# Mutating a nanobody against a Cellulomonas MmcQ/YjbR family protein

The starting design is a nanobody modelled against a largely helical face of an MmcQ/YjbR family DNA-binding protein from Cellulomonas. All structures and binding effects here are computed, not measured.

Target: MATWEDVAAAVTALPDTAEPTPRRWTAHGRGLVWERPLRRSDHEALGPDAWPGEIVCVRTPDLDAKDALLASAPDVWFTTPHFHGYPAVLARLERLDADEAAEVVTDGWLSLVPRRTARAWLDAHPEVAPG

Starting nanobody: QVQLQESGGGLVQAGGSLRLSCAASGTTIRLYDAGWYRQAPGKEREFVAAITWSGRTRYADSVKGRFTISRDNAKNTVYLQMNSLKPEDTAVYYCAVRDILGGDSGRPTYWGQGTQVTVSS

Structure prediction before any mutation:
Amino acid sequence: MATWEDVAAAVTALPDTAEPTPRRWTAHGRGLVWERPLRRSDHEALGPDAWPGEIVCVRTPDLDAKDALLASAPDVWFTTPHFHGYPAVLARLERLDADEAAEVVTDGWLSLVPRRTARAWLDAHPEVAPG
Amino acid sequence: QVQLQESGGGLVQAGGSLRLSCAASGTTIRLYDAGWYRQAPGKEREFVAAITWSGRTRYADSVKGRFTISRDNAKNTVYLQMNSLKPEDTAVYYCAVRDILGGDSGRPTYWGQGTQVTVSS
């Protein structure tokens, strides 16, 4: 079960990140992960599936990565019509594992920062991608 | 240019097993996310399994506990072990990889040509 502290820790472990407003984090000035409460149109679309708890939105590398998350754990990950065609996915924070949160945030971060920044980080962390 | 060649498909009776292989050439795929997708006639292509560059795996609910994705970076190959096969697993299975670092053209997904898996009842 992840907390907002777990999300913040995942982002601060990565360079070229910031929190310009509370619970909204950027990578290289672009939205990476943020608190995203449901809006009226989301409630209409989701009906009884609307999550009453905390909701986090995470940028995915592309739409295929988004679809993989949605298909793999639909009790955790979801989307709405508002996000159709956009590479970001929503999670029920209380159902998200903290280690998974960190991994998904890192995947999003890799897709947002310059290649040189991502390469430098990978070179400094060989344990995450052994040869 | 990344090229992917799937193998290991075929005809198998329900309850049987197959192991699919996806051999990559044209680059090393160590820093690529990889996955398997399938498409049955008249249906949209659907996600089956993924393995990230760091080794994390994800599975569609319909295959959890029966399928295992793995990778061997030394052989530049991705695998899908398919156990307890059911007729509904019948489809063309596609391997896909995506460079996690991207390039001038973004992070394109490269696809294999597919291998047929047919599960008879």

Numbering runs sequentially along each chain, with no antibody scheme. In CDR2, W53 rests against the target's hydrophobic L110, W121, L122, V128 and A129, while R56 and R58 pair with its acidic E100, E103 and D107. In CDR3, R98 forms a salt bridge with target D62, and L101 lies along the target helix from R115 to L122. CDR1's R30 reaches the target's C-terminal tail, and framework F47 covers target A68 and A71.

Each round is compared with the reference, meaning the best design so far.

## Round 1: L101I

L101I leaves predicted affinity about the same. Isoleucine keeps leucine's packing against target R115, A118 and L122 but loses R119. Elsewhere, binder D99 loses its salt bridge to target R115, while CDR2 gains hydrogen bonds to target E103 and D107. A similarly sized hydrophobe seems acceptable, and the reference keeps leucine.

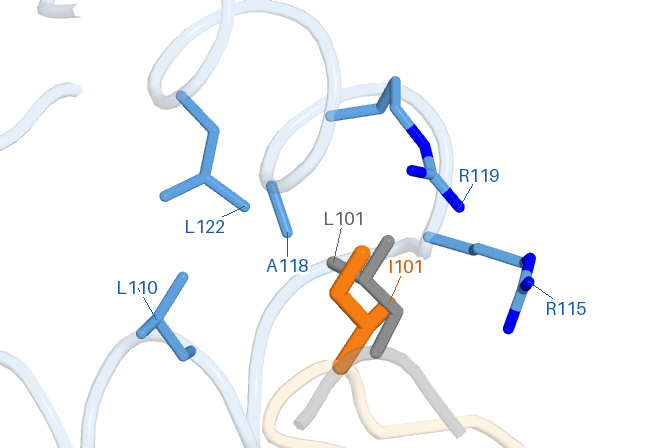
L101I beside target R115, A118, R119 and L122, with the old side chain gray, the new one orange and target residues blue. Throughout, dashed lines are the polar contacts of just the one model drawn; the discussion ignores those that don't recur across predictions.

## Round 2: T28D and R30Y

With T28D and R30Y together, the modelled interface holds level, and neither is kept. Position 28 has no stable contact before or after. Y30 only grazes target R119 and P130, giving up arginine's hydrogen bond to the target A129 backbone. It also removes a positive charge near target R119, so loss and relief may cancel.

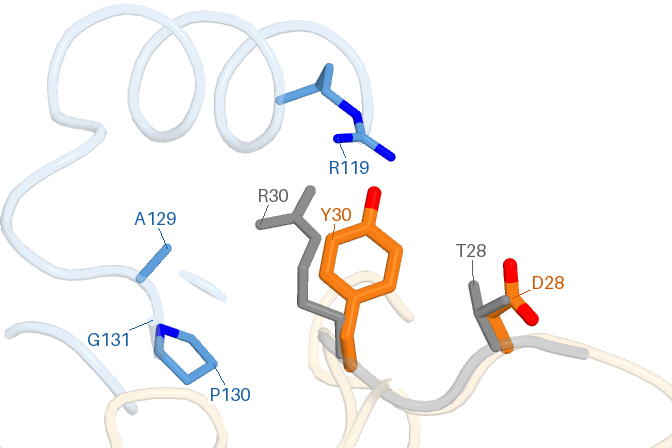
T28D and R30Y, shown with target R119, A129, P130 and G131.

## Round 3: L31A

L31A is expected to reduce affinity and is dropped. Leucine only brushes target R119, L122 and A129, and alanine still brushes the first two. However, binder W53 loses packing against target A129, as does binder R58 against target E100. Leucine may therefore support the interface indirectly.

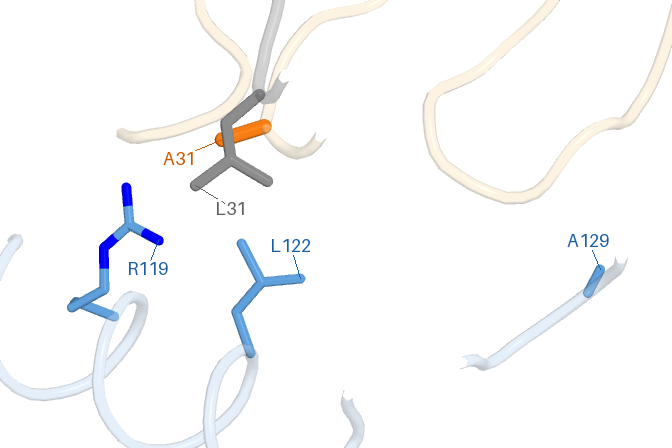
L31A near target R119, L122 and A129.

## Round 4: R107F and T109K

When R107F and T109K go in together, the modelled interface improves, and both enter the reference. F107 keeps arginine's contact with target S111 but loses P61. Where threonine hardly reached target D62 and D64, K109 forms salt bridges with both, although binder I100 and L101 lose packing against target L122. The charge pairing is a plausible explanation, but neither mutation is tested alone.

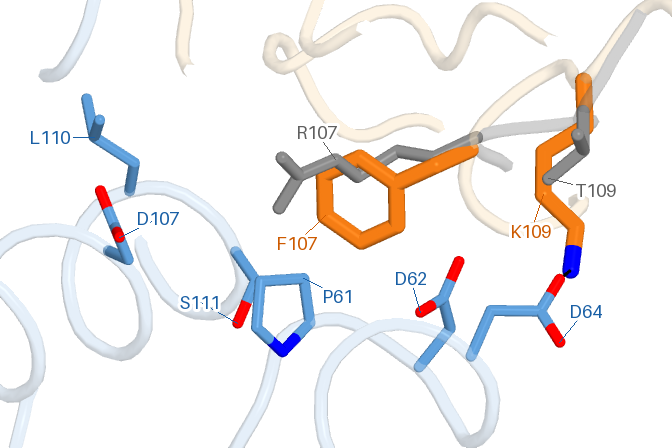
R107F and T109K with target P61, D62, D64 and S111.

## Round 5: R98Y and G102T

Combining R98Y with G102T is expected to reduce affinity sharply, so the reference stands. There, R98 lies against target P61 and forms a salt bridge with D62, while binder G102 hydrogen-bonds through its backbone to target R115. The variant cannot be placed reliably. Losing the charge or glycine's flexibility could each be responsible.

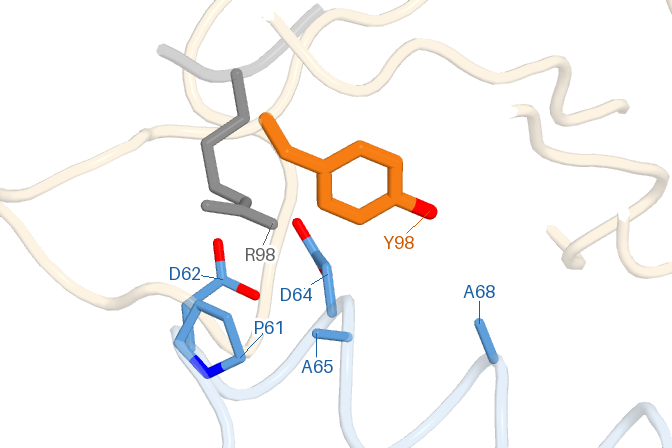
R98Y laid onto the earlier design's pose, near target P61, D62 and D64.

## Round 6: I100V

I100V makes no appreciable difference to predicted affinity and is not carried forward. Both side chains only skim target L110 and L122, which may explain why losing a carbon costs so little.

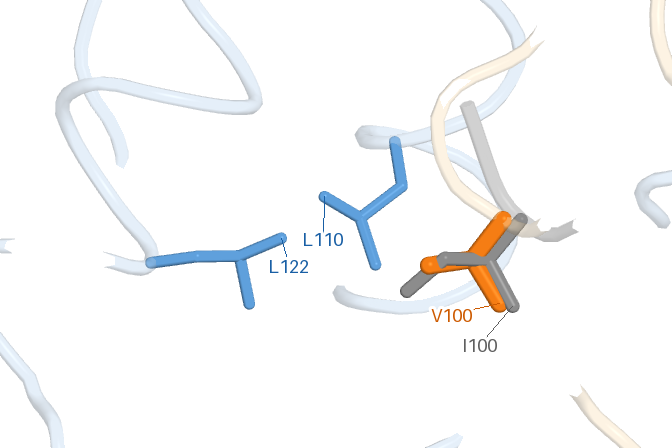
I100V beside target L110 and L122.

## Round 7: R58Y

R58Y is expected to enhance affinity and joins the reference. Tyrosine gives up arginine's salt bridge to target E100, keeps L69 and adds packing against S72. Binder K64 also settles against target S72, and binder R56 gains packing on target E100 while losing its bridge to D107. The ring seems to suit this surface, though the gain may involve those neighbouring adjustments.

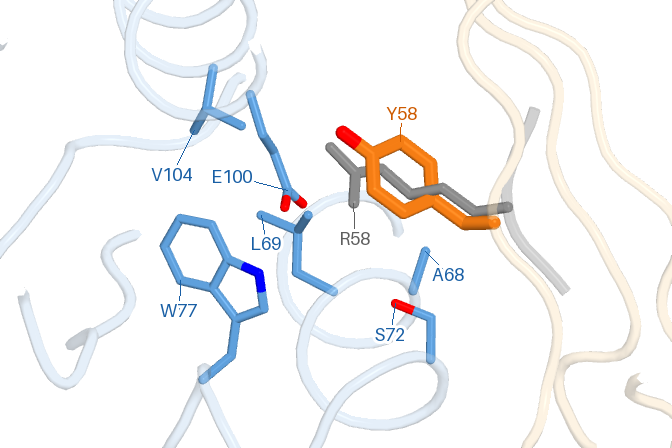
R58Y with target L69, S72 and E100.

## Round 8: R30S

The modelled interface deteriorates with R30S, so arginine stays. Serine loses the hydrogen bond to the target A129 backbone and finds no lasting contact, though binder N73 gains a bond to the target G131 backbone. Tyrosine, alongside T28D, lost the same bond without penalty, so side-chain size may matter too.

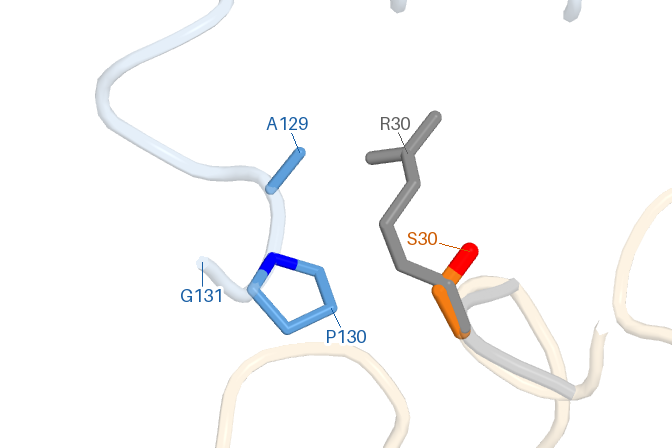
R30S near target A129, P130 and G131.

## Round 9: R56Q

R56Q makes the modelled interface deteriorate severely and is discarded. Arginine forms salt bridges with target D97 and E103 and lies against E100 and E103, whereas glutamine scarcely reaches E103. A shorter, neutral amide probably cannot replace a positive charge on this acidic patch.

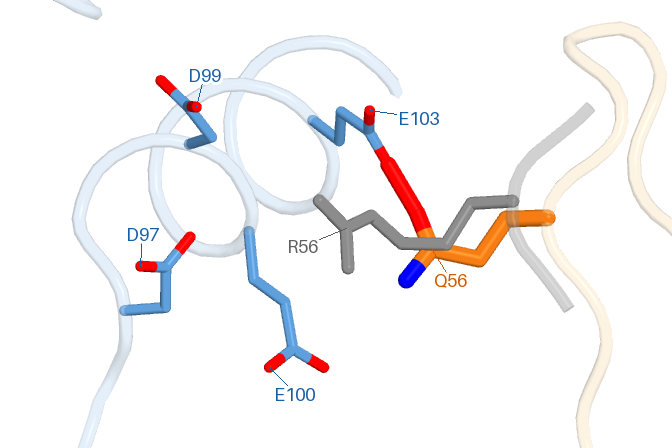
R56Q facing target D97, E100 and E103.

## Round 10: L101D

L101D is expected to reduce affinity greatly, and leucine remains. It covers target R115, A118 and L122, while the aspartate variant yields no dependable pose. Nearby arginines might seem to invite an acid, but this site more likely needs nonpolar contact, and burying a carboxylate is costly.

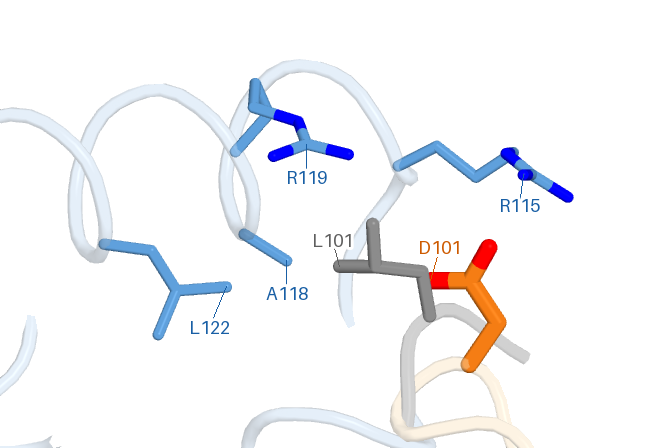
L101D laid onto the earlier design's pose, with target R115, A118, R119 and L122.

## Round 11: R98L

With R98L, the modelled interface deteriorates drastically, leaving the reference unchanged. Leucine cannot reproduce arginine's salt bridge to target D62, and no convincing binding arrangement emerges. Binder G102 is untouched this time, so replacing R98 is enough to do the damage, plausibly through the lost charge.

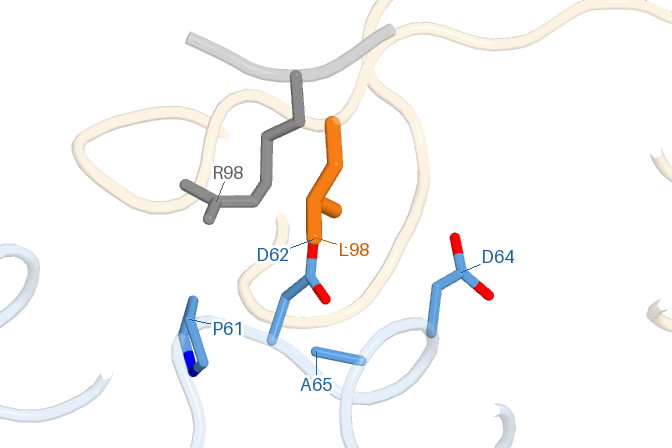
R98L laid onto the earlier design's pose, beside target P61, D62 and D64.

## Round 12: L101Y

L101Y is expected to reduce affinity and is set aside. Tyrosine retains packing against target R115, A118 and L122 and adds R119, but the position loses its backbone hydrogen bond to R115. Binder G102 gains a backbone bond with target L110, suggesting that the bulkier ring shifts the loop. Extra contacts need not mean a better fit.

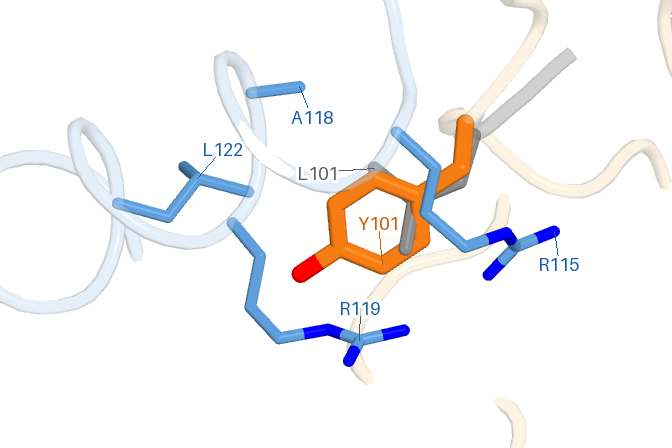
L101Y against target R115, A118, R119 and L122.

## Round 13: R56K and Y58E

Pairing R56K with Y58E makes the modelled interface deteriorate steeply, and neither is retained. No trustworthy pose remains to compare with R56's bridges to target D97 and E103 or Y58's packing on target L69 and S72. Lysine keeps the charge but lacks arginine's geometry, and glutamate may be repelled by target E100. Their effects cannot be separated.

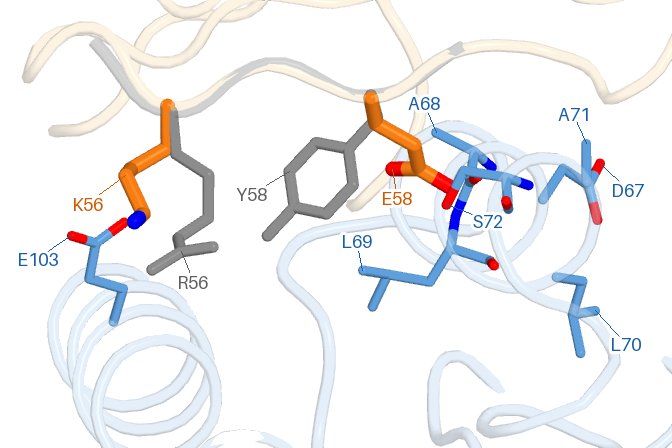
R56K and Y58E laid onto the earlier design's pose, with target L69, S72 and E103.

## Round 14: S54R

The modelled interface improves with S54R, giving a new reference. Serine barely reaches target E103 and V128, while arginine packs against both. Binder Y58 also gains a hydrogen bond to target E100, and the binder Y59 backbone gains one to target S72. Greater reach and a positive charge near acids probably help, although R54 shows no salt bridge.

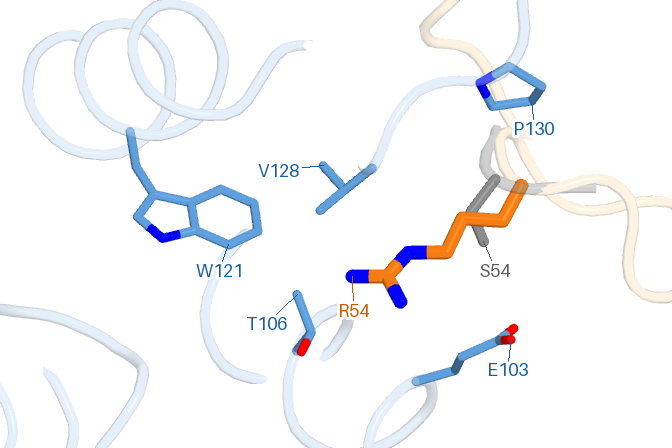
S54R near target E103, T106 and V128.

## Round 15: R54Y

R54Y is expected to reduce affinity, so R54 stays. Tyrosine keeps contact with target E103 but trades V128 for packing and a hydrogen bond at T106. That exchange apparently fails to make up for arginine's charge or flexible reach.

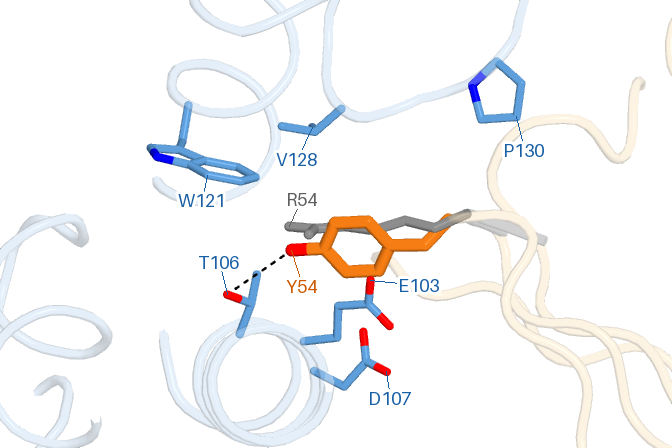
R54Y with target E103, T106 and V128.

## Round 16: Y58R

The reversion Y58R leaves predicted affinity essentially unchanged, and the reference keeps tyrosine. Arginine now packs against both target L69 and S72 and replaces the hydrogen bond to E100 with a salt bridge, while binder Y59 and K64 lose contacts with target S72. Tyrosine's earlier advantage may depend on context, since R54 is now present, but the contacts do not settle why.

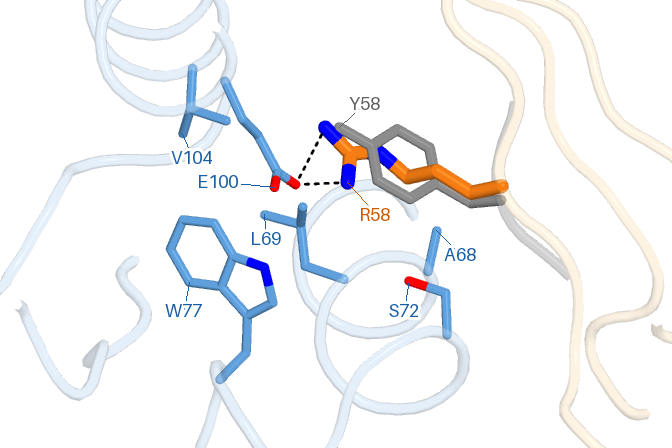
Y58R beside target L69, S72 and E100.

## Round 17: R56N

With R56N, the modelled interface deteriorates, and the mutation is dropped. Asparagine hydrogen-bonds to target E103 but loses arginine's salt bridge and packing. Binder R54 gains a bridge to target D107, which might explain why the penalty is milder than for glutamine, tested before R54 was present.

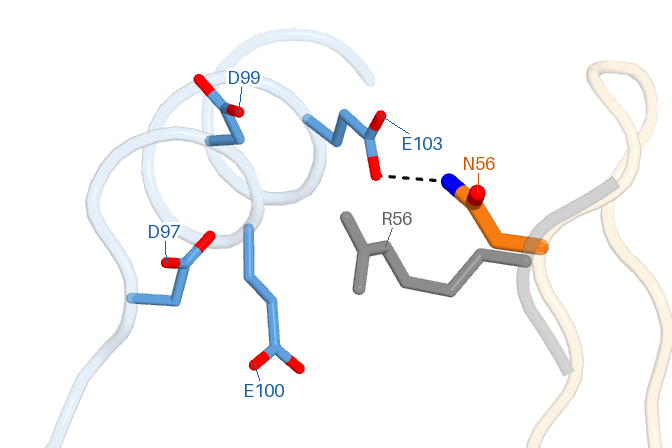
R56N facing target D97, E100 and E103.

## The final design

The best design is the reference from round 14, carrying S54R, R58Y, R107F and T109K. Its modelled interface is confidently placed and greatly improved over the start.

Final nanobody: QVQLQESGGGLVQAGGSLRLSCAASGTTIRLYDAGWYRQAPGKEREFVAAITWRGRTYYADSVKGRFTISRDNAKNTVYLQMNSLKPEDTAVYYCAVRDILGGDSGFPKYWGQGTQVTVSS

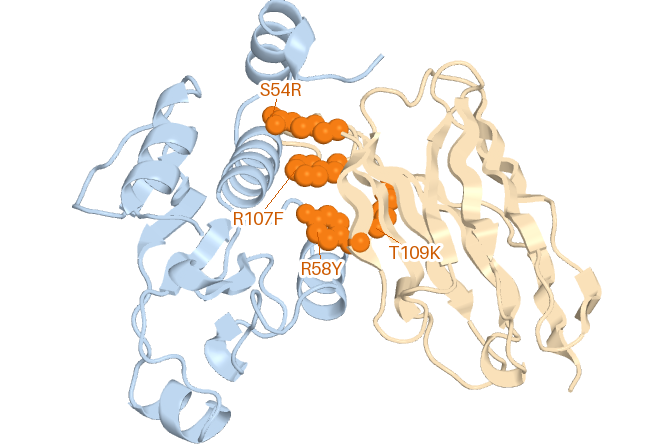
The final complex, with the target pale blue, the binder pale orange and the side chains from S54R, R58Y, R107F and T109K as orange spheres.

## What this target wants from a binder

The predictions favor positive side chains facing two acidic regions. Binder R98 and K109 meet target D62 and D64, although K109's benefit is only seen together with F107. Binder R54 and R56 meet the patch around target E103. Nearby, binder position 58 accepts tyrosine or, with R54 present, arginine.

Around target L110 and L122, they favor nonpolar contact: leucine or isoleucine at binder position 101, and isoleucine or valine at 100. Binder W53 and F47 pack against the target in both the starting and final models, but neither is mutated, so their importance is untested.

On the binder, the predictions argue against neutral replacements for R56 or R98, aspartate or tyrosine at 101, tyrosine in place of R54, and R56K combined with Y58E. They also disfavor shrinking R30 or L31, even though those CDR1 residues make only modest direct contact.